# Fitting an antibody to a ubiquitin-like domain

The surface this antibody covers is a stretch of beta sheet, the side of a neighbouring helix and the loop just beyond it. It belongs to a ubiquitin-like domain-containing protein from Nosematidae, and the binder is an Fv, a pair of heavy-chain and light-chain variable domains.

Target: MGDNSKINDQEKITLKIQDQDGSTLEFKVKKNVTFRKILKTFADNVHKNPNELRLTFNGKVLGLDETPDLRNMEDGDELEVFALQVGGSYIKYFFYLFFMIDFFHKTR

Starting design: VH: EVQLQQSGGELAKPGASVKMSCKSSGYTPTIYKDHWAKQAAGAGLEWIGYIIPDLDVIAYNAAFKGKATLAADKSSSTAYMAAAALTSEDSAVYYCARTLESGARYWGQGTTLTVSS VL: DVLMTQAPLTLPVSLGDQASISCRSSQAVVDSNGENYLEWYLQKPGQSPALLIYKASNRQSGVPDRFSGSGSGTDFTLKISRVEAEDLGVYYCFQSLKLPHTFGGGTKLEIK

Predicted structure:
Amino acid sequence: MGDNSKINDQEKITLKIQDQDGSTLEFKVKKNVTFRKILKTFADNVHKNPNELRLTFNGKVLGLDETPDLRNMEDGDELEVFALQVGGSYIKYFFYLFFMIDFFHKTR
Amino acid sequence: EVQLQQSGGELAKPGASVKMSCKSSGYTPTIYKDHWAKQAAGAGLEWIGYIIPDLDVIAYNAAFKGKATLAADKSSSTAYMAAAALTSEDSAVYYCARTLESGARYWGQGTTLTVSS
Amino acid sequence: DVLMTQAPLTLPVSLGDQASISCRSSQAVVDSNGENYLEWYLQKPGQSPALLIYKASNRQSGVPDRFSGSGSGTDFTLKISRVEAEDLGVYYCFQSLKLPHTFGGGTKLEIK
């Protein structure tokens, strides 16, 4: 009864993490490691700033203080890294969305 | 200085598997990468992948995915590369190399693999 | 994959000459901090590659100062100010910024 957390602390799973350039790293991690640590390790090894990146699983952004245990991840699960596009993309999306909303509102 | 000593040459039959080793000596910081590269006779160098033993992180060249498997034993400061389902195209000299955080890199002497039918 | 293109493929020299070897990458191999992840190797016949230059311009310990590396981004150069017989062999550039890491095709430095 009492040693389930001890077993979880020692059990490692392999996560495959791929960025938008197609670079893939395999991480053998304990299920209680934070995604903050995983993302920092990935960023350091591909020479990027972790503050400019997001780690995702099944298309959803992972919280940096969450863990594989919390997300029920299994051996062989695949994660993706996306770069934040600072500045220009938000401006583009804002103007695009504004134009589409304005267009529909006026209906001609 | 880091020195890398690779295991002896291998003669294998098609379809077999081999496992090579790369043992390092000398002082090394906690974080380092052990790379593997292939050089067929008369050819250039091709990067296979690396392992970061202290972090349990592995990178593979897609061309070697499924062919090569990288591993390390931190306690013996030894990196390993296994190659499976060998063909004559796997005949080459295989090198290991260690990259330190400074960017400096040290190479082993190479292990010759000959796959003969 | 980042294609590394070296020129020339063969460089005949006389001892004492200056030699210059070019390496161009199909993508930038410089990070946001301006560090270039570009290395130069010399491989003599029957030997392993020996690192000469790392991060484009830093000499590995024990490498003579007649070797110098320069360049940034996509264009890199290795220069040998006075070629000696021990400098003969095949020179490779190598990028370690992008995965997979890739080598250039090599430049054979040989006597005329």
């Amino acid at each position: 009864m009492g040693d389930n957390s001890k077993i979880n602390d020692q059990e490692k799973i392999t996560l495959k993490i791929q960025d938008q350039d197609g670079s893939t790293l395999e991480f053998k991690v304990k299920k209680n490691v934070t995604f903050r640590k995983i993302l920092k390790t990935f960023a350091d090894n591909v020479h990027k700033n972790p503050n400019e990146l997001r780690l995702t699983f099944n298309g959803k952004v992972l919280g940096l203080d969450e863990t594989p245990d919390l997300r029920n991840m299994e051996d062989g699960d695949e994660l993706e890294v996306f770069a934040l596009q600072v500045g220009g993309s938000y401006i583009k999306y804002f103007f695009y969305l504004f134009f589409m909303i304005d267009f529909f509102h006026k209906t001609r | 200085e880091v020195q890398l000593q690779q295991s002896g040459g291998e003669l294998a039959k098609p379809g077999a598997s081999v496992k090579m080793s790369c043992k390092s000596s000398g002082y090394t910081p906690t974080i380092y990468k052990d790379h593997w590269a292939k050089q067929a006779a008369g050819a250039g160098l091709e990067w296979i992948g690396y392992i970061i033993p202290d972090l349990d992180v592995i990178a593979y060249n897609a061309a070697f995915k499924g062919k090569a498997t990288l591993a390390a034993d931190k306690s013996s400061s030894t990196a390993y590369m296994a190659a499976a389902a060998l063909t004559s195209e796997d005949s080459a000299v295989y090198y290991c190399a260690r990259t330190l955080e400074s960017g400096a890199r040290y190479w082993g002497q190479g292990t010759t693999l000959t796959v003969s039918s | 994959d980042v294609l590394m293109t070296q020129a020339p493929l063969t460089l005949p020299v006389s001892l004492g000459d200056q030699a210059s070897i070019s390496c161009r990458s199909s993508q930038a191999v410089v990070d946001s901090n301006g560090e270039n992840y570009l290395e130069w190797y010399l491989q003599k016949p029957g030997q392993s590659p020996a690192l000469l230059i790392y991060k484009a311009s830093n000499r590995q310990s024990g490498v003579p100062d007649r070797f110098s590396g320069s360049g940034s981004g996509t264009d890199f150069t290795l220069k040998i100010s006075r070629v000696e017989a021990e400098d003969l062999g095949v020179y490779y550039c190598f990028q370690s910024l992008k995965l997979p890491h890739t080598f250039g095709g090599g430049t054979k430095l040989e006597i005329k």

Residues are numbered sequentially along each chain, without an antibody numbering scheme. At the start, heavy-chain CDR-H2 lies along the target strand from Leu25 to Lys28, while light-chain loops reach target Asp21, Ser23, Leu25 and His47.

Every structure and outcome here is a computer prediction, with nothing measured in a lab. Each round modifies the current lead, the best design so far, and is judged against it.

## Round 1

Problem: Heavy-chain Ala59, in CDR-H2, only grazes target Thr24 and Leu25. Is Ala59Leu a good or bad idea for binding?

Solution: A bad idea: predicted binding drops sharply, and no reliable pose emerges. There may be too little room for leucine beside the strand.

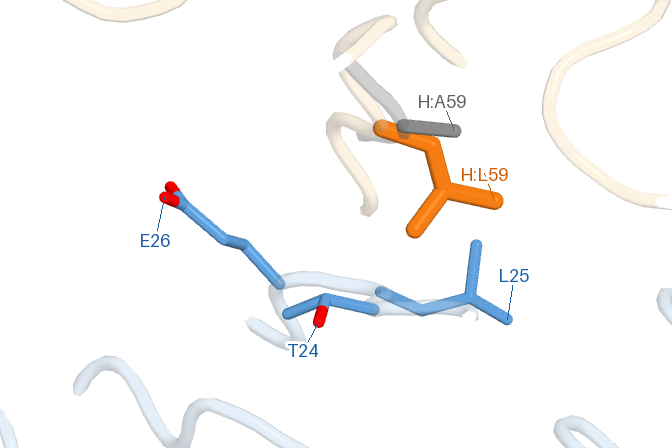
Heavy-chain Ala59Leu overlaid on the earlier pose near target Thr24, Leu25 and Glu26, with the old side chain gray, the new one orange and target residues blue. Here and below, any dashes link polar atoms that lie close in one sampled model; only those that persist from model to model count as bonds in the text.

## Round 2

Problem: Heavy-chain Tyr50 rests on target Leu25. Heavy-chain Asp56 forms a salt bridge with target Lys12 and lies against Lys28, sharing a backbone hydrogen bond with it. What does Tyr50Ile/Asp56Ser do to affinity?

Solution: It greatly reduces predicted affinity and leaves the pose uncertain. Both side chains shrink, which may strip away support, but their effects cannot be separated.

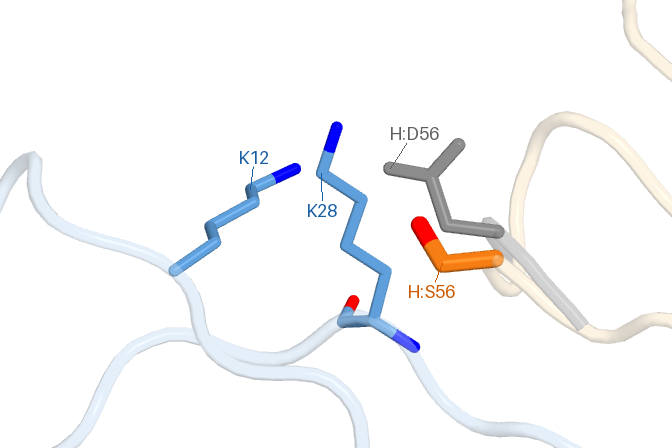
Heavy-chain Asp56Ser overlaid on the earlier pose, with target Lys12 and Lys28.

## Round 3

Problem: Heavy-chain Tyr50 meets target Leu25, while light-chain Tyr37 and Leu97 press against target His47, the tyrosine adding a hydrogen bond. How would a version with heavy-chain Tyr50Met and light-chain Tyr37Lys/Leu97Gly compare?

Solution: Its predicted affinity is much lower, with no dependable pose to inspect. Disturbing two patches at once may be too much.

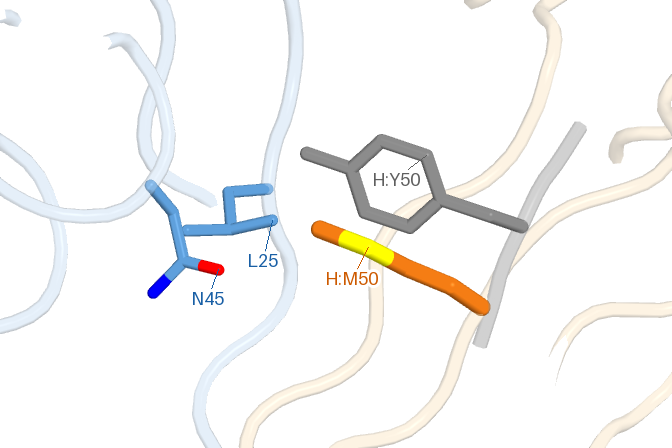
Heavy-chain Tyr50Met, with target Leu25 and Asn45.

## Round 4

Problem: Heavy-chain Ile52 brushes target Asn45, heavy-chain Val57 sits on target Leu25 and Phe27, and light-chain Tyr37 holds target His47. Does heavy-chain Ile52Ala/Val57Glu with light-chain Tyr37His gain affinity?

Solution: No, computed affinity falls steeply, and the binder cannot be placed with confidence. A charged glutamate facing hydrophobic residues is one plausible cause among the three.

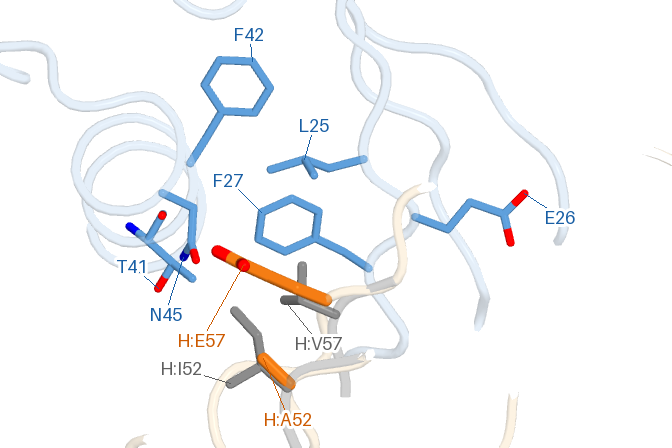
Heavy-chain Ile52Ala/Val57Glu overlaid on the earlier pose, near target Leu25, Phe27 and Asn45.

## Round 5

Problem: Heavy-chain Tyr50 leans on target Leu25. What is the likely effect of Tyr50Arg alone?

Solution: Likely a large loss in predicted binding, again without a trustworthy pose. A flexible, charged side chain is probably a poor substitute for a ring beside leucine.

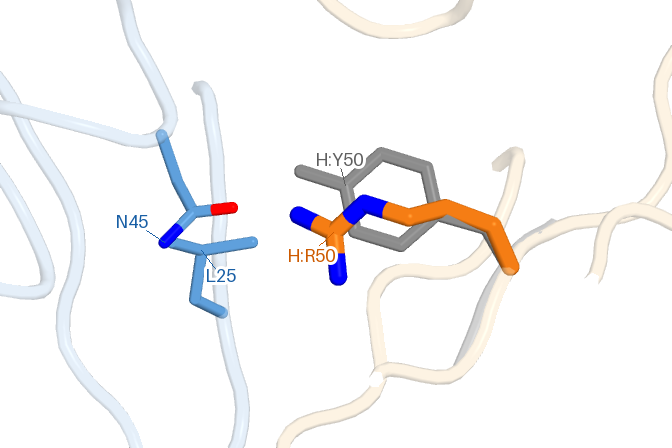
Heavy-chain Tyr50Arg overlaid on the earlier pose, with target Leu25 and Asn45.

## Round 6

Problem: Light-chain Leu97, in CDR-L3, lies against target His47. Is the effect of Leu97Phe on affinity positive, negative or null?

Solution: Strongly positive in the prediction, and this becomes the current lead. Phenylalanine keeps the His47 contact, and its flat ring may suit the histidine ring better. The gain comes even though heavy-chain Tyr50 eases off target Leu25 and light-chain Tyr37 loses its hydrogen bond to target His47.

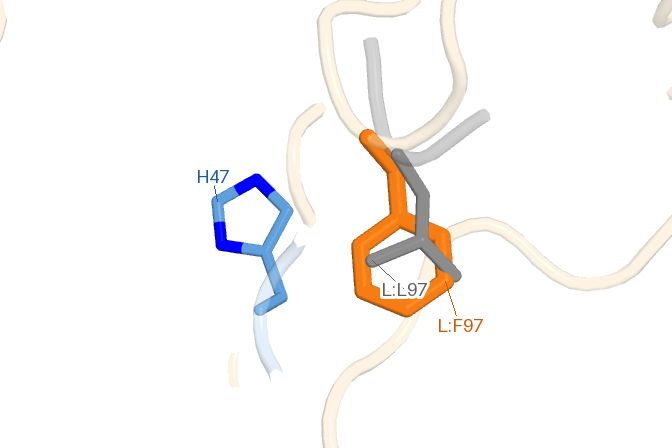
Light-chain Leu97Phe, with target His47.

## Round 7

Problem: Heavy-chain Leu55 skims target Lys28 and Thr41, while heavy-chain Asp56 pairs with target Lys12 and bonds to the Lys28 backbone. Is Leu55Tyr/Asp56Leu a good or bad idea?

Solution: A bad idea, as modelled binding drops. The tyrosine makes the same faint contacts. The new leucine keeps the backbone bond and rests against both lysines, without a salt bridge. A greasy side chain may suit those charged neighbours poorly, though the tyrosine could also be responsible.

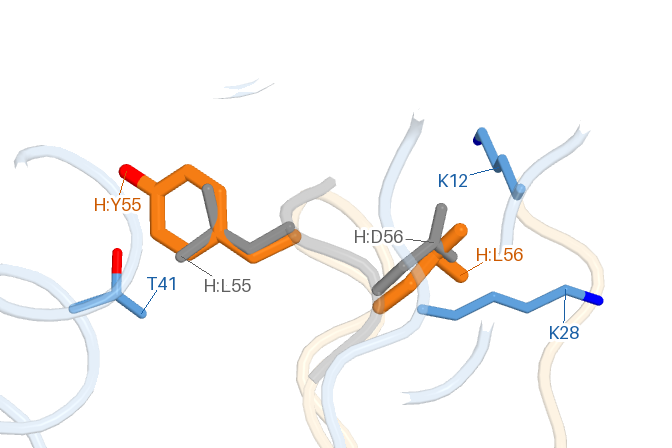
Heavy-chain Leu55Tyr/Asp56Leu, with target Lys12, Lys28 and Thr41.

## Round 8

Problem: Heavy-chain Ile58 shares a backbone hydrogen bond with target Glu26, and light-chain Asn33 has no lasting target contact. What does heavy-chain Ile58Phe with light-chain Asn33Ser do to affinity?

Solution: It raises predicted affinity greatly, and both changes join the current lead. The phenylalanine retains the backbone bond and now also lies against Glu26, while the serine stays out of contact. The added packing is the more visible explanation, but neither change is tested alone.

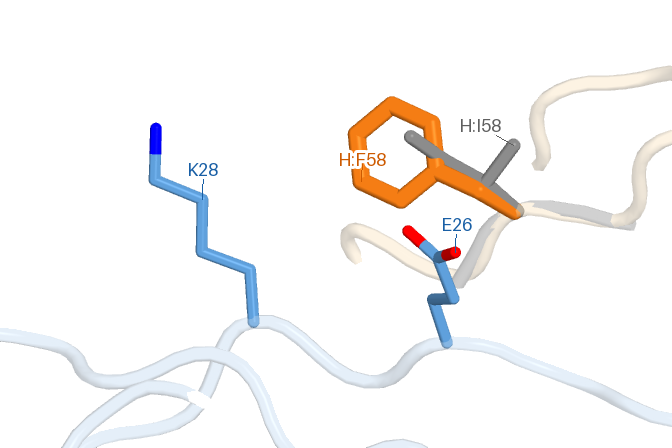
Heavy-chain Ile58Phe, with target Glu26 and Lys28.

## Round 9

Problem: Heavy-chain Ile52 grazes target Asn45, light-chain Asp31 has no regular partner, and light-chain Leu99 covers target Ser23 and Leu25. Imagine heavy-chain Ile52Gln with light-chain Asp31Gly/Leu99Asp. How would affinity compare?

Solution: It is predicted to be lower. The glutamine hydrogen-bonds to Asn45, the glycine brushes target His47, and heavy-chain Leu55 gains target Phe27, Val29 and Lys37. However, the new aspartate only skims target Thr24 and Leu25, and heavy-chain Tyr60 leaves target Glu26. Those losses, with a charge near Leu25, may outweigh the new contacts.

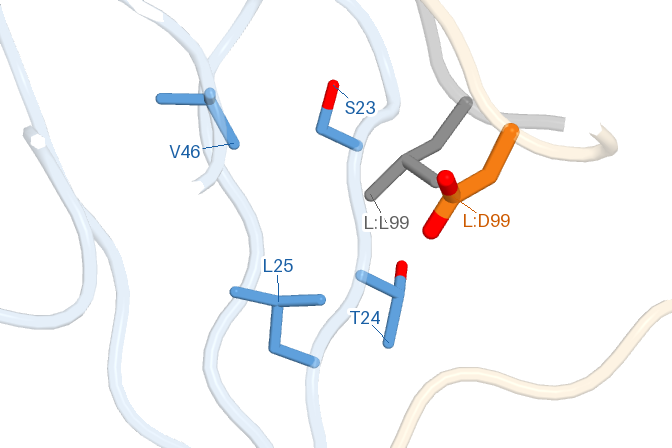
Light-chain Leu99Asp, with target Ser23, Thr24, Leu25 and Val46.

## Round 10

Problem: Light-chain Ser57, in CDR-L2, makes no consistent contact with the target. Is Ser57Thr a gain-of-affinity change?

Solution: No, predicted affinity is about the same, and the change is not kept. Threonine does not engage the target either, which probably explains the result.

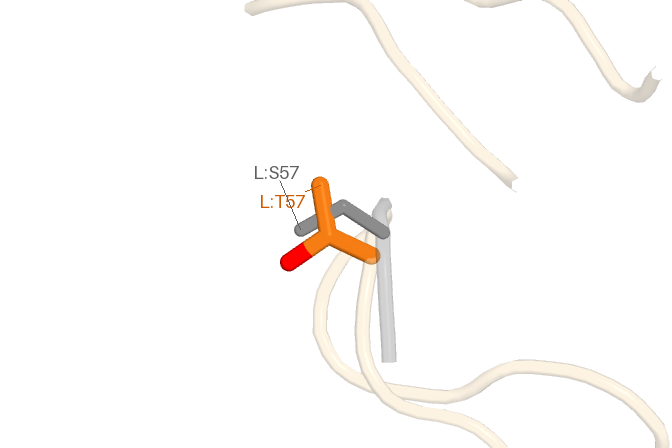
Light-chain Ser57Thr, with no target residue near enough to draw.

## Round 11

Problem: Heavy-chain Val57 nestles against target Leu25 and Phe27. What is the likely effect of Val57Ile?

Solution: A large loss in computed binding. Isoleucine touches the same two residues, so the contacts alone do not explain it. The fit may be too snug for even one extra carbon.

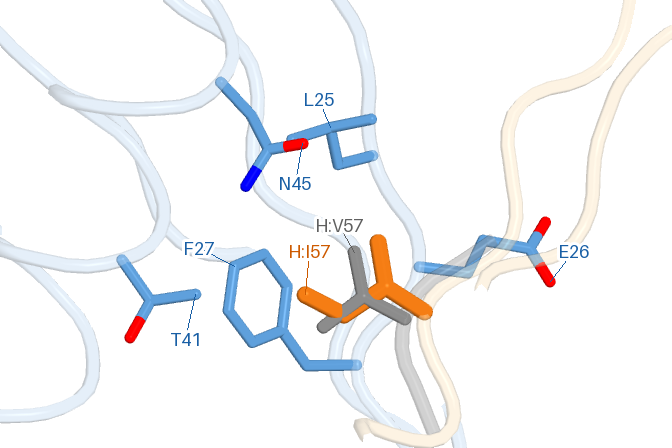
Heavy-chain Val57Ile, near target Leu25, Phe27, Thr41 and Asn45.

## Round 12

Problem: Heavy-chain Asp56 engages target Lys12 and Lys28, while heavy-chain Ser102, in CDR-H3, has no stable target contact. Is the effect of Asp56Asn/Ser102Asp positive, negative or null?

Solution: Roughly null in the prediction, so the current lead stands. Asparagine gives up the Lys12 salt bridge but preserves the packing and backbone bond with Lys28, and the new aspartate finds no target partner. The salt bridge appears dispensable.

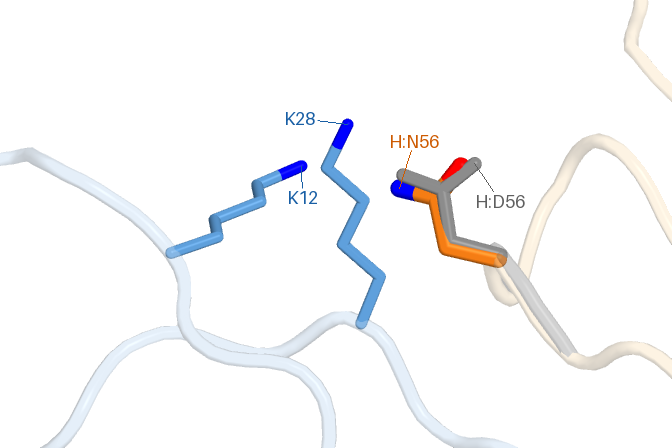
Heavy-chain Asp56Asn, with target Lys12 and Lys28.

## Round 13

Problem: Heavy-chain Phe58 holds target Glu26, light-chain Asp31 sits off the interface, and light-chain Leu99 meets target Ser23 and Leu25. Is heavy-chain Phe58Leu with light-chain Asp31Glu/Leu99Phe a good or bad idea?

Solution: A bad idea: expected binding drops a long way. The new leucine and phenylalanine keep their predecessors' contacts, and the glutamate even reaches target His47. The contacts offer no clear cause, though a poorer match in shape is possible.

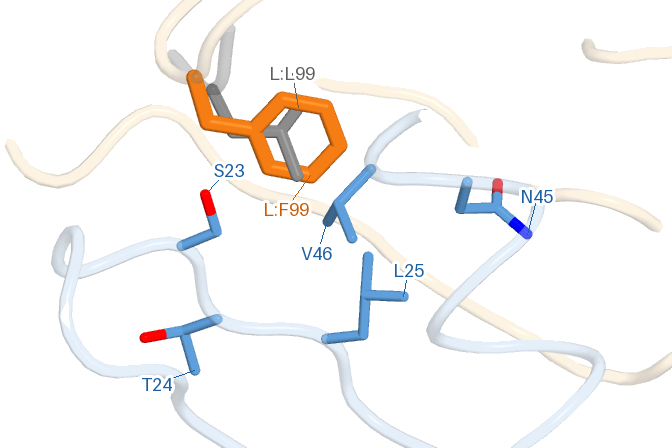
Light-chain Leu99Phe, near target Ser23, Leu25, Asn45 and Val46.

## Round 14

Problem: Heavy-chain Thr30 and light-chain Ser57 lack steady target partners, while heavy-chain Asp56 meets target Lys12 and Lys28. What does heavy-chain Thr30Glu/Asp56Asn with light-chain Ser57Thr do to affinity?

Solution: It leaves predicted affinity essentially alone, and nothing is carried forward. Asparagine again holds Lys28 without the salt bridge, and the other two stay uninvolved. This supports the idea that the charge at heavy-chain position 56 is optional.

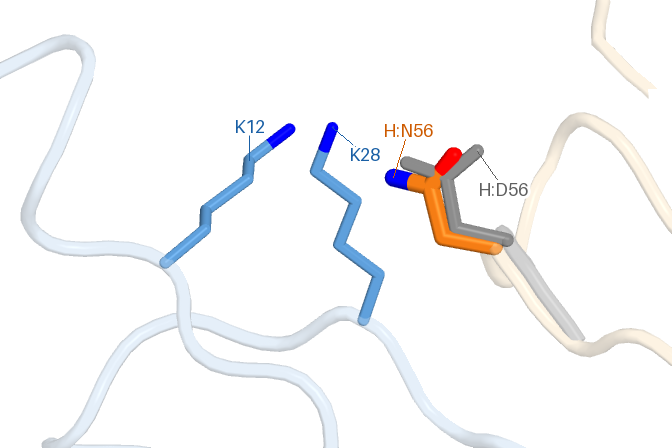
Heavy-chain Asp56Asn beside target Lys12 and Lys28.

## Round 15

Problem: In light-chain CDR-L3, Phe97 rests on target His47, Lys98 forms a salt bridge with target Asp21, and Leu99 covers target Ser23 and Leu25. How would a version with Phe97Trp/Lys98Ser/Leu99Val compare?

Solution: Its modelled affinity is far lower. Tryptophan still meets His47, but the serine loses the salt bridge and merely brushes Ser23, while valine only skims target Gly22 through Leu25. The shorter side chains may loosen the loop's grip, or tryptophan may be too bulky.

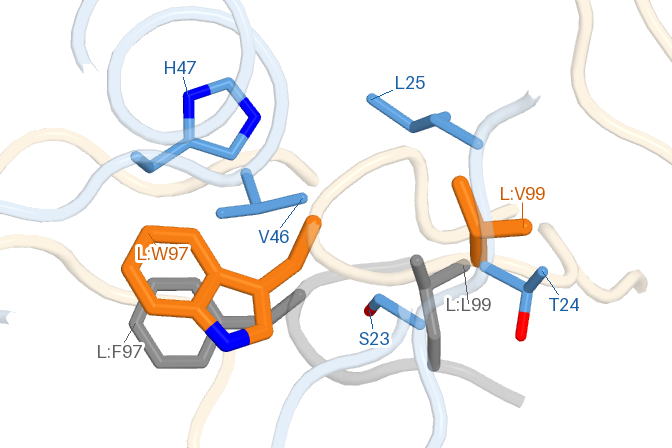
Light-chain Phe97Trp/Leu99Val, near target Ser23, Leu25 and His47.

## Round 16

Problem: Heavy-chain Phe58 lies against target Glu26, and light-chain Tyr37 against target His47. Does heavy-chain Phe58Lys with light-chain Tyr37Thr gain affinity?

Solution: No, it cuts predicted affinity severely. Despite its opposite charge, lysine keeps only the backbone bond to Glu26, and threonine loses touch with His47. Heavy-chain Lys65 also comes close to the like-charged target Lys16. Losing two aromatic contacts probably hurts, and repulsion may add to it.

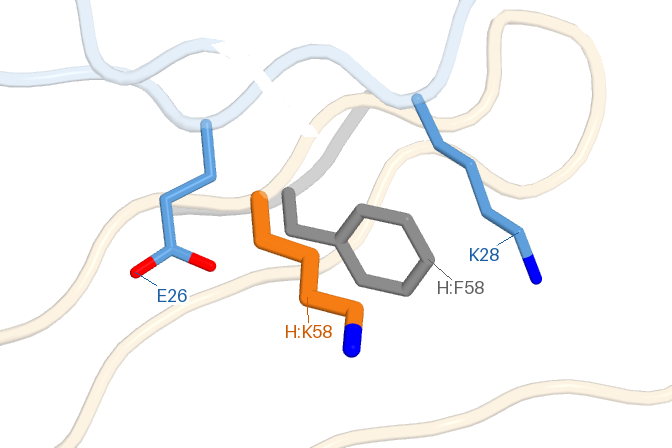
Heavy-chain Phe58Lys, with target Glu26 and Lys28.

## Round 17

Problem: Heavy-chain Asp56 contacts target Lys12 and Lys28, heavy-chain Thr99 in CDR-H3 has no persistent target contact, and light-chain Leu99 sits on target Ser23 and Leu25. What is the likely effect of heavy-chain Asp56Asn/Thr99Glu with light-chain Leu99Gln?

Solution: A gain in predicted binding, and all three enter the current lead. Asparagine holds Lys28, and the glutamate stays off the target. Glutamine keeps Ser23 and hydrogen-bonds to the backbone of target Thr24. Light-chain Tyr37 regains its hydrogen bond to target His47, while heavy-chain Tyr50 loses one to target Asn45. Since Asp56Asn looks neutral in earlier rounds, the glutamine's new bond is a plausible cause, but the glutamate could help indirectly.

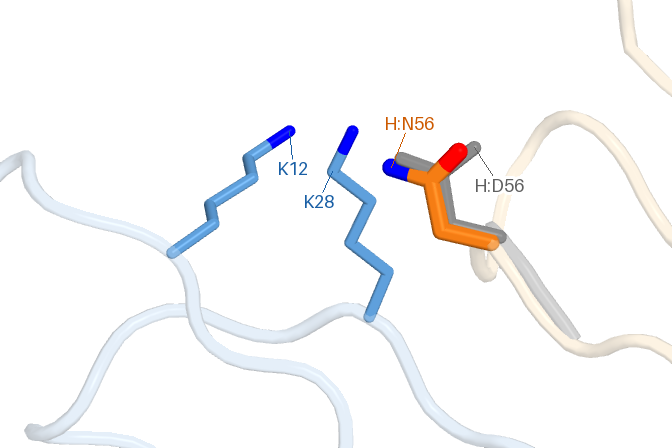
Heavy-chain Asp56Asn next to target Lys12 and Lys28.

## Round 18

Problem: On the heavy chain, Tyr50 now only grazes target Leu25 and Asn45, Leu55 skims target Lys28 and Thr41, and Val57 sits on target Leu25 and Phe27. Is the effect of Tyr50Trp/Leu55Ile/Val57Ile positive, negative or null?

Solution: Strongly negative for predicted affinity. Tryptophan presses on Leu25 and Asn45, heavy-chain Ile55 stays marginal, and heavy-chain Ile57 adds target Thr41. The extra contact may reflect crowding. Val57Ile is very costly alone and could account for the loss.

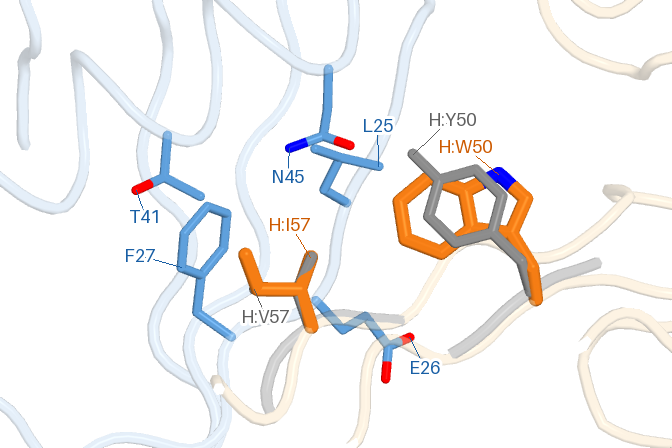
Heavy-chain Tyr50Trp/Val57Ile, near target Leu25, Phe27, Thr41 and Asn45.

## What this target wants

The best design comes from round 17 and is predicted to bind far better than the start, with a confidently modelled interface. It carries heavy-chain Asp56Asn/Ile58Phe/Thr99Glu and light-chain Asn33Ser/Leu97Phe/Leu99Gln.

Final design: VH: EVQLQQSGGELAKPGASVKMSCKSSGYTPTIYKDHWAKQAAGAGLEWIGYIIPDLNVFAYNAAFKGKATLAADKSSSTAYMAAAALTSEDSAVYYCARELESGARYWGQGTTLTVSS VL: DVLMTQAPLTLPVSLGDQASISCRSSQAVVDSSGENYLEWYLQKPGQSPALLIYKASNRQSGVPDRFSGSGSGTDFTLKISRVEAEDLGVYYCFQSFKQPHTFGGGTKLEIK

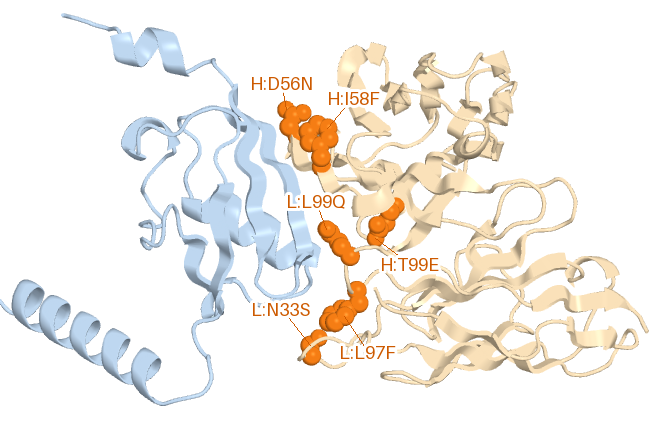
The final complex, with the target pale blue, the binder pale orange and side chains that differ from the start as orange spheres.

The predictions favor a heavy-chain CDR-H2 that pairs with the target strand, using backbone hydrogen bonds from positions 56 and 58 to target Lys28 and Glu26. On that loop they prefer aspartate or asparagine at 56, valine at 57 against target Leu25 and Phe27, and probably phenylalanine at 58. Heavy-chain Tyr60 and Lys65 add packing and a salt bridge at target Glu26, and heavy-chain Lys33 hydrogen-bonds to target Asn45.

Around target His47 they favor aromatic rings: light-chain Phe97 most clearly, supported by light-chain Tyr37 and a backbone hydrogen bond from light-chain Ser96. At light-chain position 99, a neutral glutamine that reaches the target Thr24 backbone appears to suit.

The clearest things to avoid are extra bulk at heavy-chain positions 57 and 59 and arginine at heavy-chain position 50, each predicted to be very costly alone. Designs that replace light-chain Tyr37 or heavy-chain Phe58 also fare poorly, though always alongside other changes. Throughout, the predictions seem to reward side chains that fit more than side chains that simply touch more of the target.